Client: The target is a Pseudoalteromonas N-acetyltransferase: MNNEFALSRITLKPIKHKDCSALWAILSEPLVAQYNDYALPLTRNDVKQLIQDDITGMYEGNTLRLGMYLLNTSTLIGCIGLYGIEAGSAWLGFELSVDYWGDGFMSEALAFMLTNIAAVVAQLGNESNITNLQAKVATENTQSQQLLRRFKFTHVASEHWLYKF

The starting design is a 71-residue minibinder: SLLKILIKLVIEAKKIYKEKGGDKEEIAKEVLKKVKLSEKIRKRFFKQIVFFLNQDDEELLEYAKKYLKKN

A model of the two together, with the target as the first chain:
């Protein structure tokens, strides 16, 4: 197995150091950054450190950031990831370049993640049965909220959303 | 620490694979023979070593080597 999942229009595979410039460009988009917990401008070193932290989390078995690549290309368009995997729970995060909004790409990635969570987590050697996913989505981020509702996440409080398997 | 042990095994497994090739699962078994681990940890590390052998990212390996030198 080569650590990647081929979907209809995208491949999901772990973010690597060679993705630093492409990930930096996506995260530096103002509409992407406006609902996230980091300030612009981002440097490439900021994103390199983010990727290094992701790699540490992969060795610890608690983090997996999957890049979303257009099928059969190296073009990175976004990420979907699991963070803080612990005690049957994980945090879900996702980012998508504005150029690809409104075309169902994140729906495809999220559908895959929810259906295949066990296979995704098993890559890390983590034997926890994941029973729920949590997401933090800004109150103003109506697109992400609508996506989460469509996939049967429930709004718990404030910015906190929950999916039970 | 278990993290340091895992990183050392991944580095060795990648070296074996680069030099000799072969089946990635058999390489993971080979490097795991060199350490004493509980069956739970051994099973976890087996999956993780195979996962990292499937990573085609030389910079990820260099990061791991630097981590061991600092810690």
């Amino acid at each position: 197995m080569n650590n990647e999942f081929a979907l209809s229009r995208i491949t999901l595979k772990p973010i690597k150091h060679k993705d630093c410039s492409a990930l930096w460009a996506i995260l530096s988009e103002p509409l992407v950054a406006q609902y996230n917990d980091y300030a612009l401008p981002l440097t490439r070193n900021d994103v390199k450190q983010l990727i290094q932290d992701d790699i540490t989390g992969m060795y610890e078995g608690n983090t997996l950031r999957l890049g979303m690549y257009l099928l059969n290309t190296s073009t990175l368009i976004g990420c979907i990831g699991l963070y803080g995997i612990e005690a049957g729970s994980a945090w879900l995060g996702f980012e998508l370049s504005v150029d690809y909004w409104g075309d169902g790409f994140m729906s495809e990635a999220l559908a895959f993640m929810l259906t295949n969570i066990a296979a995704v987590v098993a890559q890390l050697g983590n034997e926890s049965n994941i029973t729920n996913l949590q997401a933090k989505v800004a109150t103003e981020n109506t697109q992400s909220q609508q996506l989460l509702r469509r996939f049967k996440f429930t709004h718990v409080a404030s910015e906190h959303w929950l999916y039970k398997f | 620490s278990l993290l340091k042990i895992l990183i050392k095994l991944v580095i060795e497994a990648k070296k074996i694979y680069k030099e000799k090739g072969g089946d990635k699962e058999e390489i993971a078994k080979e490097v795991l023979k060199k350490v004493k681990l509980s069956e739970k940890i051994r099973k976890r590390f087996f999956k993780q070593i195979v996962f990292f052998l499937n990573q085609d990212d030389e910079e990820l390996l260099e990061y791991a080597k630097k981590y061991l030198k600092k810690n």

How does it sit?

Consultant: The structures and outcomes here are all computed predictions about the interface, not measurements. Binder helix 1 lies against target Y59. Helix 3 sets F51 and F52 against a largely nonpolar patch around target M58. The following loop reaches target P14, K16 and H17, and helix 4 covers target I55.

Client: The first trial mutates the binder's loop with Q55Y. The glutamine hydrogen-bonds to target N3 and touches P14. Is affinity enhanced?

Consultant: Yes, predicted affinity is greatly enhanced, making this the running best. The tyrosine contacts target P14, K16, I55 and M58 and hydrogen-bonds to the I15 backbone. Its ring probably fills space that glutamine leaves open.

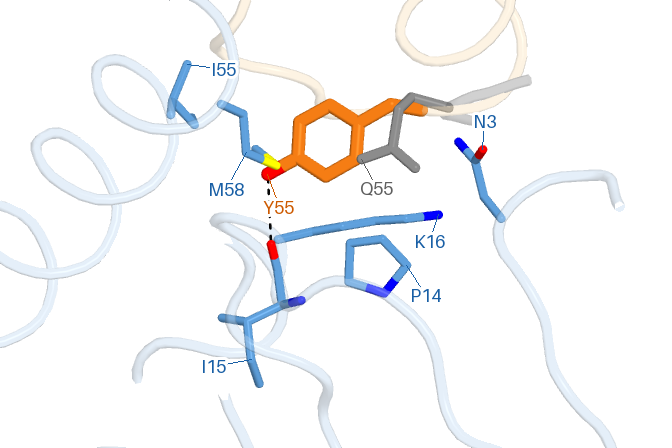
Q55Y, with the old side chain gray, the new one orange, and target N3, P14, I15, K16, I55 and M58 blue. In every panel, a dashed line is a polar contact in that particular model; the text goes by what most predictions agree on, which may be fewer bonds.

Client: Binder F51, on helix 3, nestles among target N3, P14, M58, L64, Q123 and L124. Would F51Y be preferred?

Consultant: No, the running best is predicted to bind far better. The variant has no reliable placement, perhaps because this mostly greasy pocket cannot accommodate a hydroxyl.

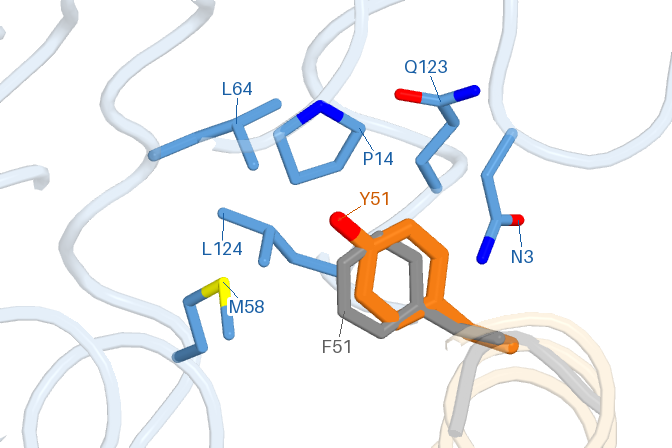
F51Y among target P14, M58, L64 and L124.

Client: Binder L6 touches target Y59, F52 touches target M58 and Y59, and Q48 hydrogen-bonds to the target backbone at M58, Y59 and L124. Is L6M+Q48E+F52N stronger, weaker or unchanged?

Consultant: Much weaker in the prediction, with no convincing complex. Losing a ring and putting negative charge near backbone carbonyls could both hurt, but the effects cannot be separated.

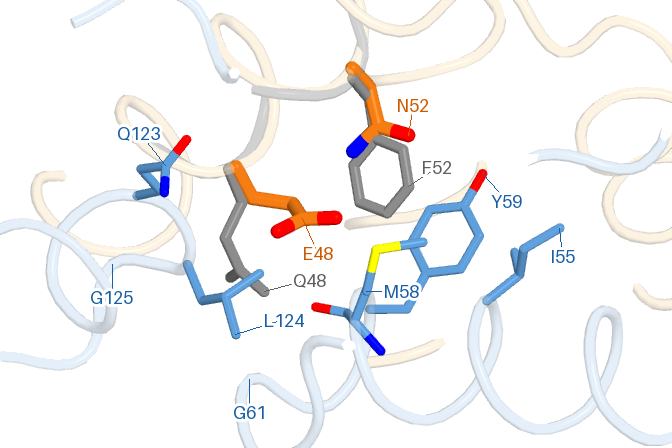
Q48E+F52N overlaid on the earlier pose, near target M58, Y59 and L124.

Client: L6F+R44L+F52M again replaces binder L6 and F52, plus R44, which rests on target G125. How does affinity change?

Consultant: Predicted affinity falls sharply, and the docking becomes uncertain. Hydrophobic character alone seems insufficient, though no single mutation can be blamed.

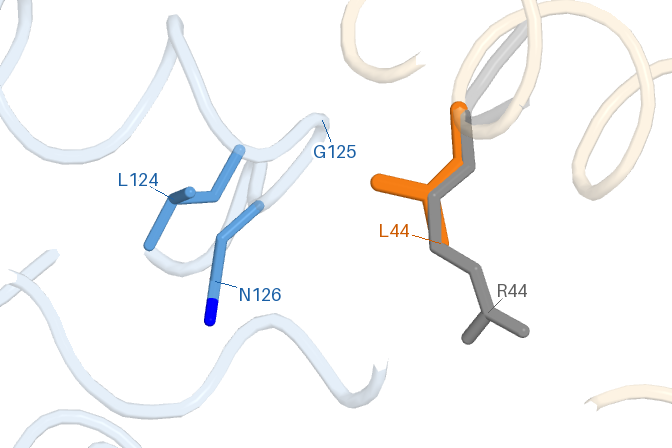
R44L overlaid on the earlier pose, near target L124, G125 and N126.

Client: Y55F removes the binder hydroxyl at the position that bonds to target I15. Is binding preserved?

Consultant: No, predicted binding is greatly reduced, with no dependable pose. That suggests the hydrogen bond is needed alongside the ring.

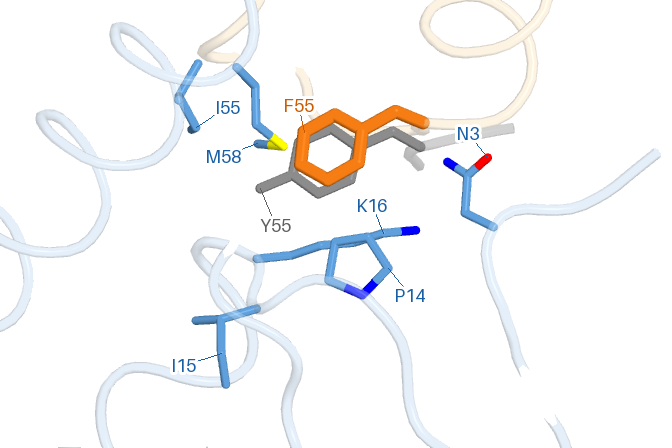
Y55F beside target P14, I15, K16 and M58.

Client: Does R44K, at helix 3's contact with target G125, enhance affinity?

Consultant: No, predicted affinity is comparable, so R44 stays. Lysine also reaches target G125, plausibly because it is similarly long and positive.

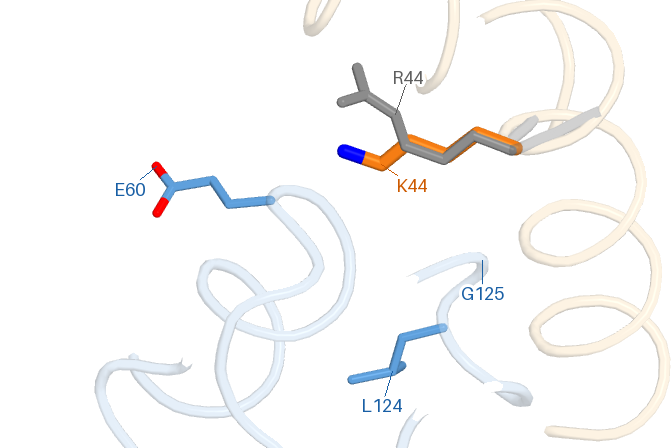
R44K near target E60, L124 and G125.

Client: Would F52Y be preferred, where helix 3 meets target M58 and Y59?

Consultant: No, the running best is expected to bind far better. No clear binding arrangement emerges; the added hydroxyl may be crowded or buried without a partner.

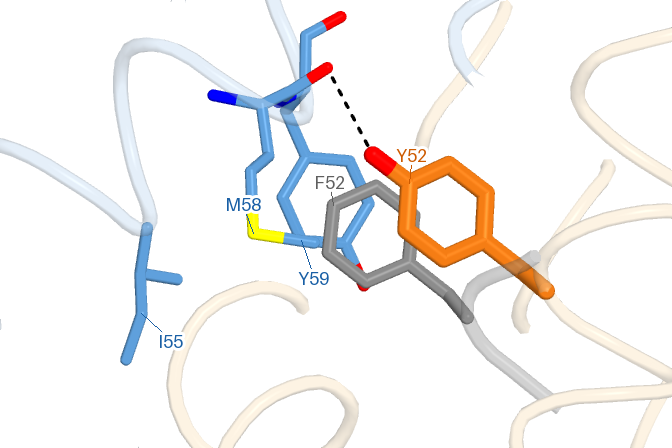
F52Y beside target I55, M58 and Y59.

Client: Binder L3, on helix 1, touches target Y59 and E60. Does L3I sort as stronger, weaker or unchanged?

Consultant: Stronger, as modelled, and it becomes the running best. Isoleucine keeps only target E60 here, while binder Q48 loses its bond to target L124 and binder L60 leaves target Y59. These contacts don't explain the gain.

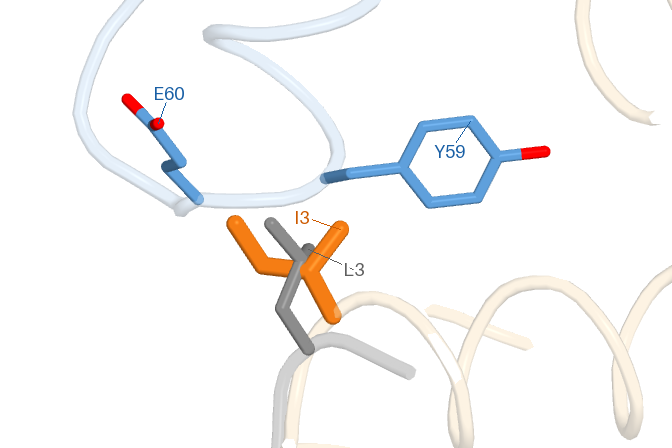
L3I beside target Y59 and E60.

Client: In the binder's loop, D57 touches target K16 and hydrogen-bonds to both backbone and side chain of target H17. What does D57S do to affinity?

Consultant: Predicted affinity falls. Serine makes no lasting contact, and binder E59 loses its salt bridge to target K48. Aspartate's reach and charge probably help secure this stretch.

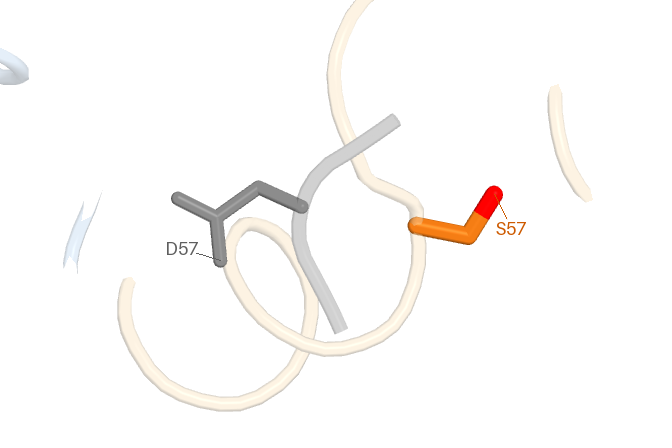
D57S, with the old binder overlaid on the new pose and no target residue close enough to draw.

Client: Binder I3 touches target E60, and Y55 bonds to target I15. On helix 4, Y63 contacts target Q52, I55 and Y59 and hydrogen-bonds to T56. Does I3V+Y55R+Y63I preserve binding?

Consultant: No, predicted binding is much reduced. Valine keeps target E60 and isoleucine keeps Q52 and I55, but arginine only grazes the tyrosine's site, and binder Q48 loses its backbone bonds. Losing binder Y55 is a plausible cause, though not isolated here.

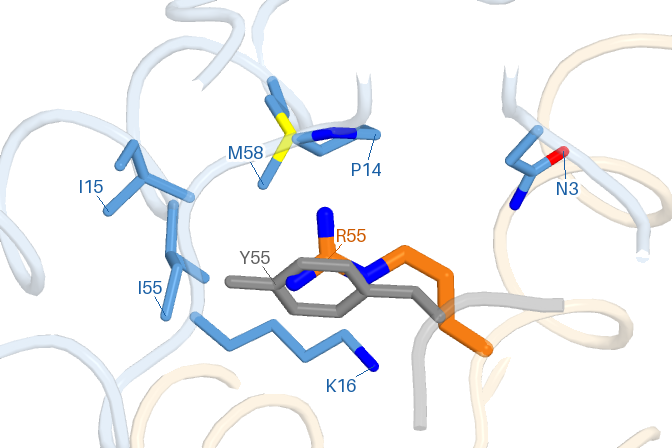
Y55R near target P14, I15, K16 and M58.

Client: Does Y63Q, replacing that same helix 4 tyrosine alone, enhance affinity?

Consultant: No, computed affinity is comparable, and Y63 stays. Glutamine touches only target Q52, while binder I3 regains target Y59. The ring appears dispensable here.

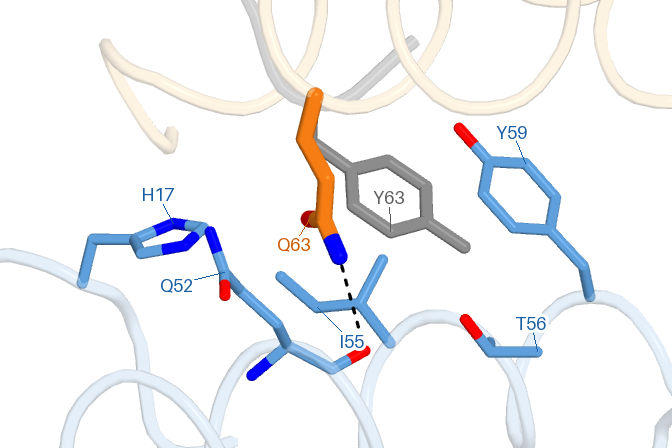
Y63Q near target Q52, I55, T56 and Y59.

Client: On helix 3, R44 and K47 lean on target G125, and N54 on target N2. Would R44M+K47L+N54L be preferred?

Consultant: No, the predictions strongly favor the running best. The binder docks differently, with M44 on target L40, L47 on target P41, and L54 lacking a steady partner. The added greasy surface may encourage a competing placement.

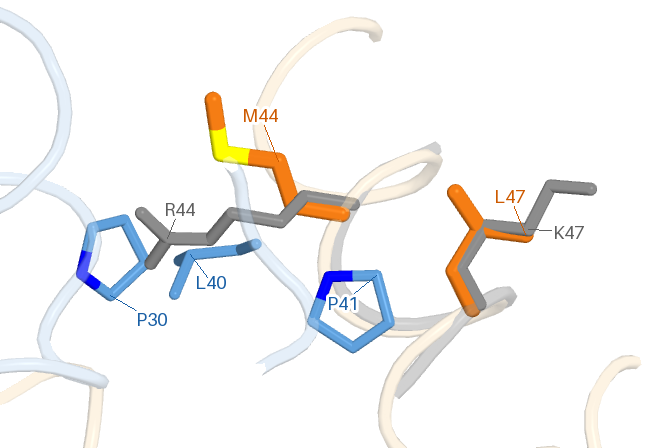
R44M+K47L, with the old binder overlaid on the new pose, near target P30, L40 and P41.

Client: K24E+K47L+D56E changes binder K47 again, plus K24 on helix 2 and D56 in the loop, which brush target M1 and K16 respectively. Stronger, weaker or unchanged?

Consultant: Much weaker by prediction, without a trustworthy pose. Both trials containing K47L fare badly, which casts suspicion on it, but neither isolates it.

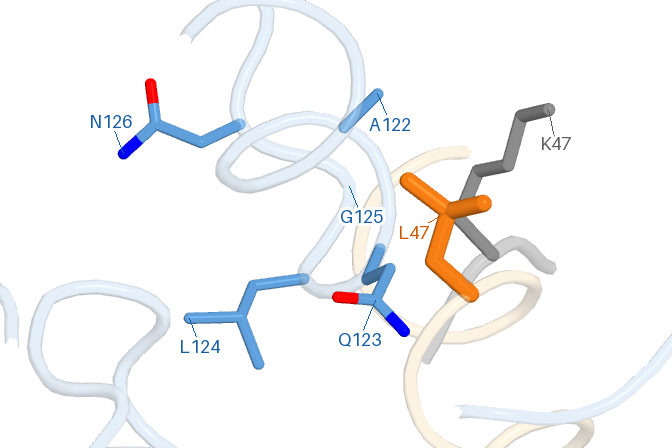
K47L overlaid on the earlier pose, near target Q123, L124 and G125.

Client: Binder K8 has no steady contact, L60 touches target I55, and Y63 bonds to target T56. How does K8I+L60H+Y63I change affinity?

Consultant: Predicted affinity falls. Binder I8 stays unengaged, H60 adds a hydrogen bond to target Y59, and I63 loses target T56 and Y59. Binder D56 gains a salt bridge to target K16, but D57 loses its bond to the target H17 side chain and E59 its bridge to target K48. The new polar contacts apparently don't repay the losses.

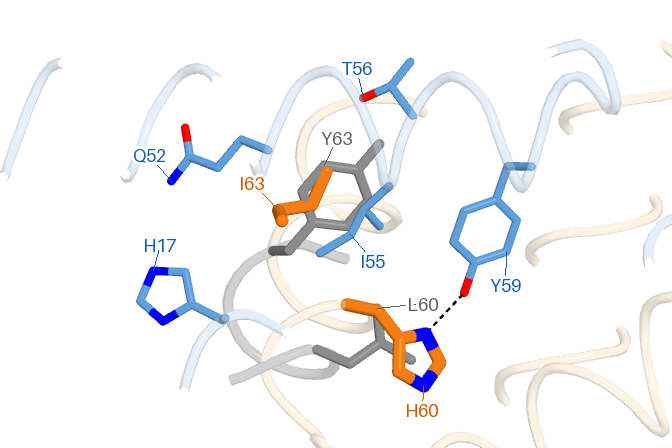
L60H+Y63I near target Q52, I55, T56 and Y59.

Client: I11V+D56E+Y63F alters binder I11, which has no steady contact, D56 beside target K16, and Y63 with its bond to target T56. Is binding preserved?

Consultant: Preserved and improved in the prediction, so all three enter the running best. V11 stays off the target, E56 still skims target K16, and F63 lies against target Q52, I55, T56 and Y59. Packing may suit that surface without a hydrogen bond, but this trial cannot assign credit.

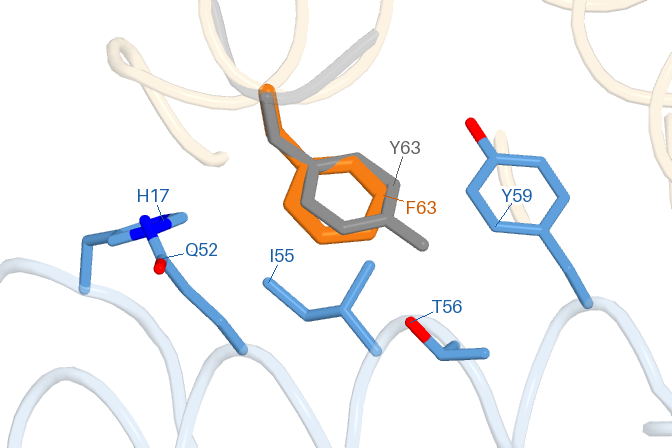
Y63F beside target Q52, I55, T56 and Y59.

Client: Does reverting that light contact with target K16, through E56D, enhance affinity?

Consultant: No, modelled affinity is comparable, so E56 stays. Aspartate makes a backbone hydrogen bond with target K16, without evident benefit. The preceding gain therefore probably comes from I11V, Y63F or both.

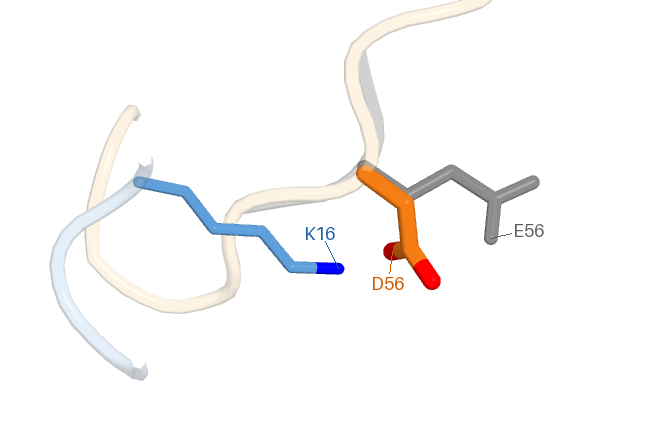
E56D beside target K16.

Client: Binder E59, on helix 4, touches target H17 and forms the salt bridge with target K48. Would E59P be preferred?

Consultant: No, the running best is predicted to bind better. Proline keeps target H17 but loses the bridge, a likely cause, although it may also alter the helix.

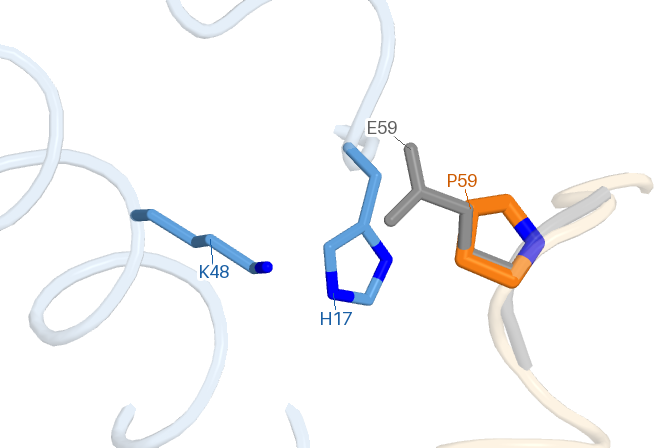
E59P near target H17 and K48.

Client: F51V shrinks the binder residue in the pocket lined by target P14, M58, L64 and L124. Stronger, weaker or unchanged?

Consultant: Far weaker, as computed. Valine reaches only target Q123 and G125, and binder Q48 loses its bond to target M58. With F51Y, this suggests the pocket needs both bulk and a nonpolar tip.

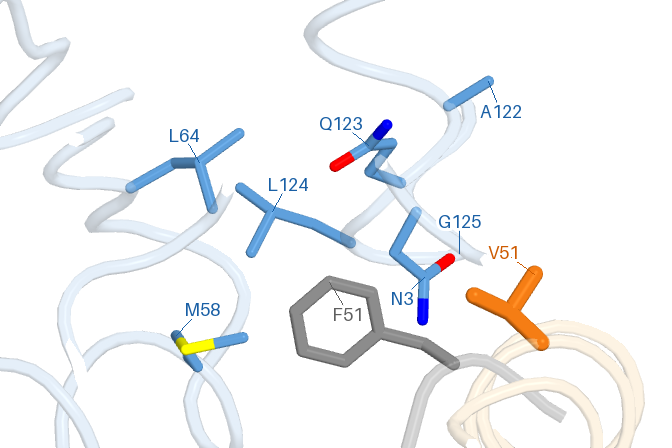
F51V near target M58, L64, Q123 and G125.

Client: Which design is best overall?

Consultant: The one carrying L3I+I11V+Q55Y+D56E+Y63F: SLIKILIKLVVEAKKIYKEKGGDKEEIAKEVLKKVKLSEKIRKRFFKQIVFFLNYEDEELLEFAKKYLKKN

Its interface is confidently modelled, and it is predicted to bind far better than the start.

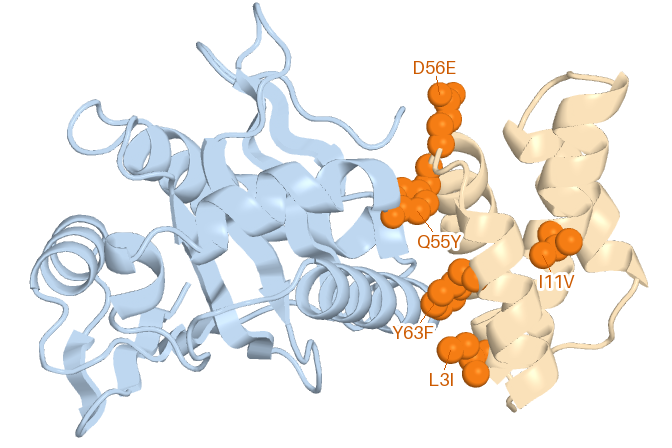
The final complex, with the target pale blue, the binder pale orange, and side chains that differ from the start as orange spheres.

Client: What does this target want from a binder?

Consultant: The predictions favor an aromatic core around target M58: phenylalanines at binder 51 and 52, and a tyrosine at 55 that bonds to the target I15 backbone. Around it, they favor acidic binder residues, D57 for target H17 and E59 for target K48. Isoleucine is preferred to leucine at binder 3. Keeping binder Q48 for its backbone bonds, and K47, looks prudent, though that evidence comes from combined mutations.

There is more freedom at binder 44 (arginine or lysine), 56 (either acid) and 63 (phenylalanine, tyrosine or glutamine). The predictions argue against adding hydroxyls at binder 51 or 52, removing the one at 55, shrinking 51, or making helix 3's polar edge greasy.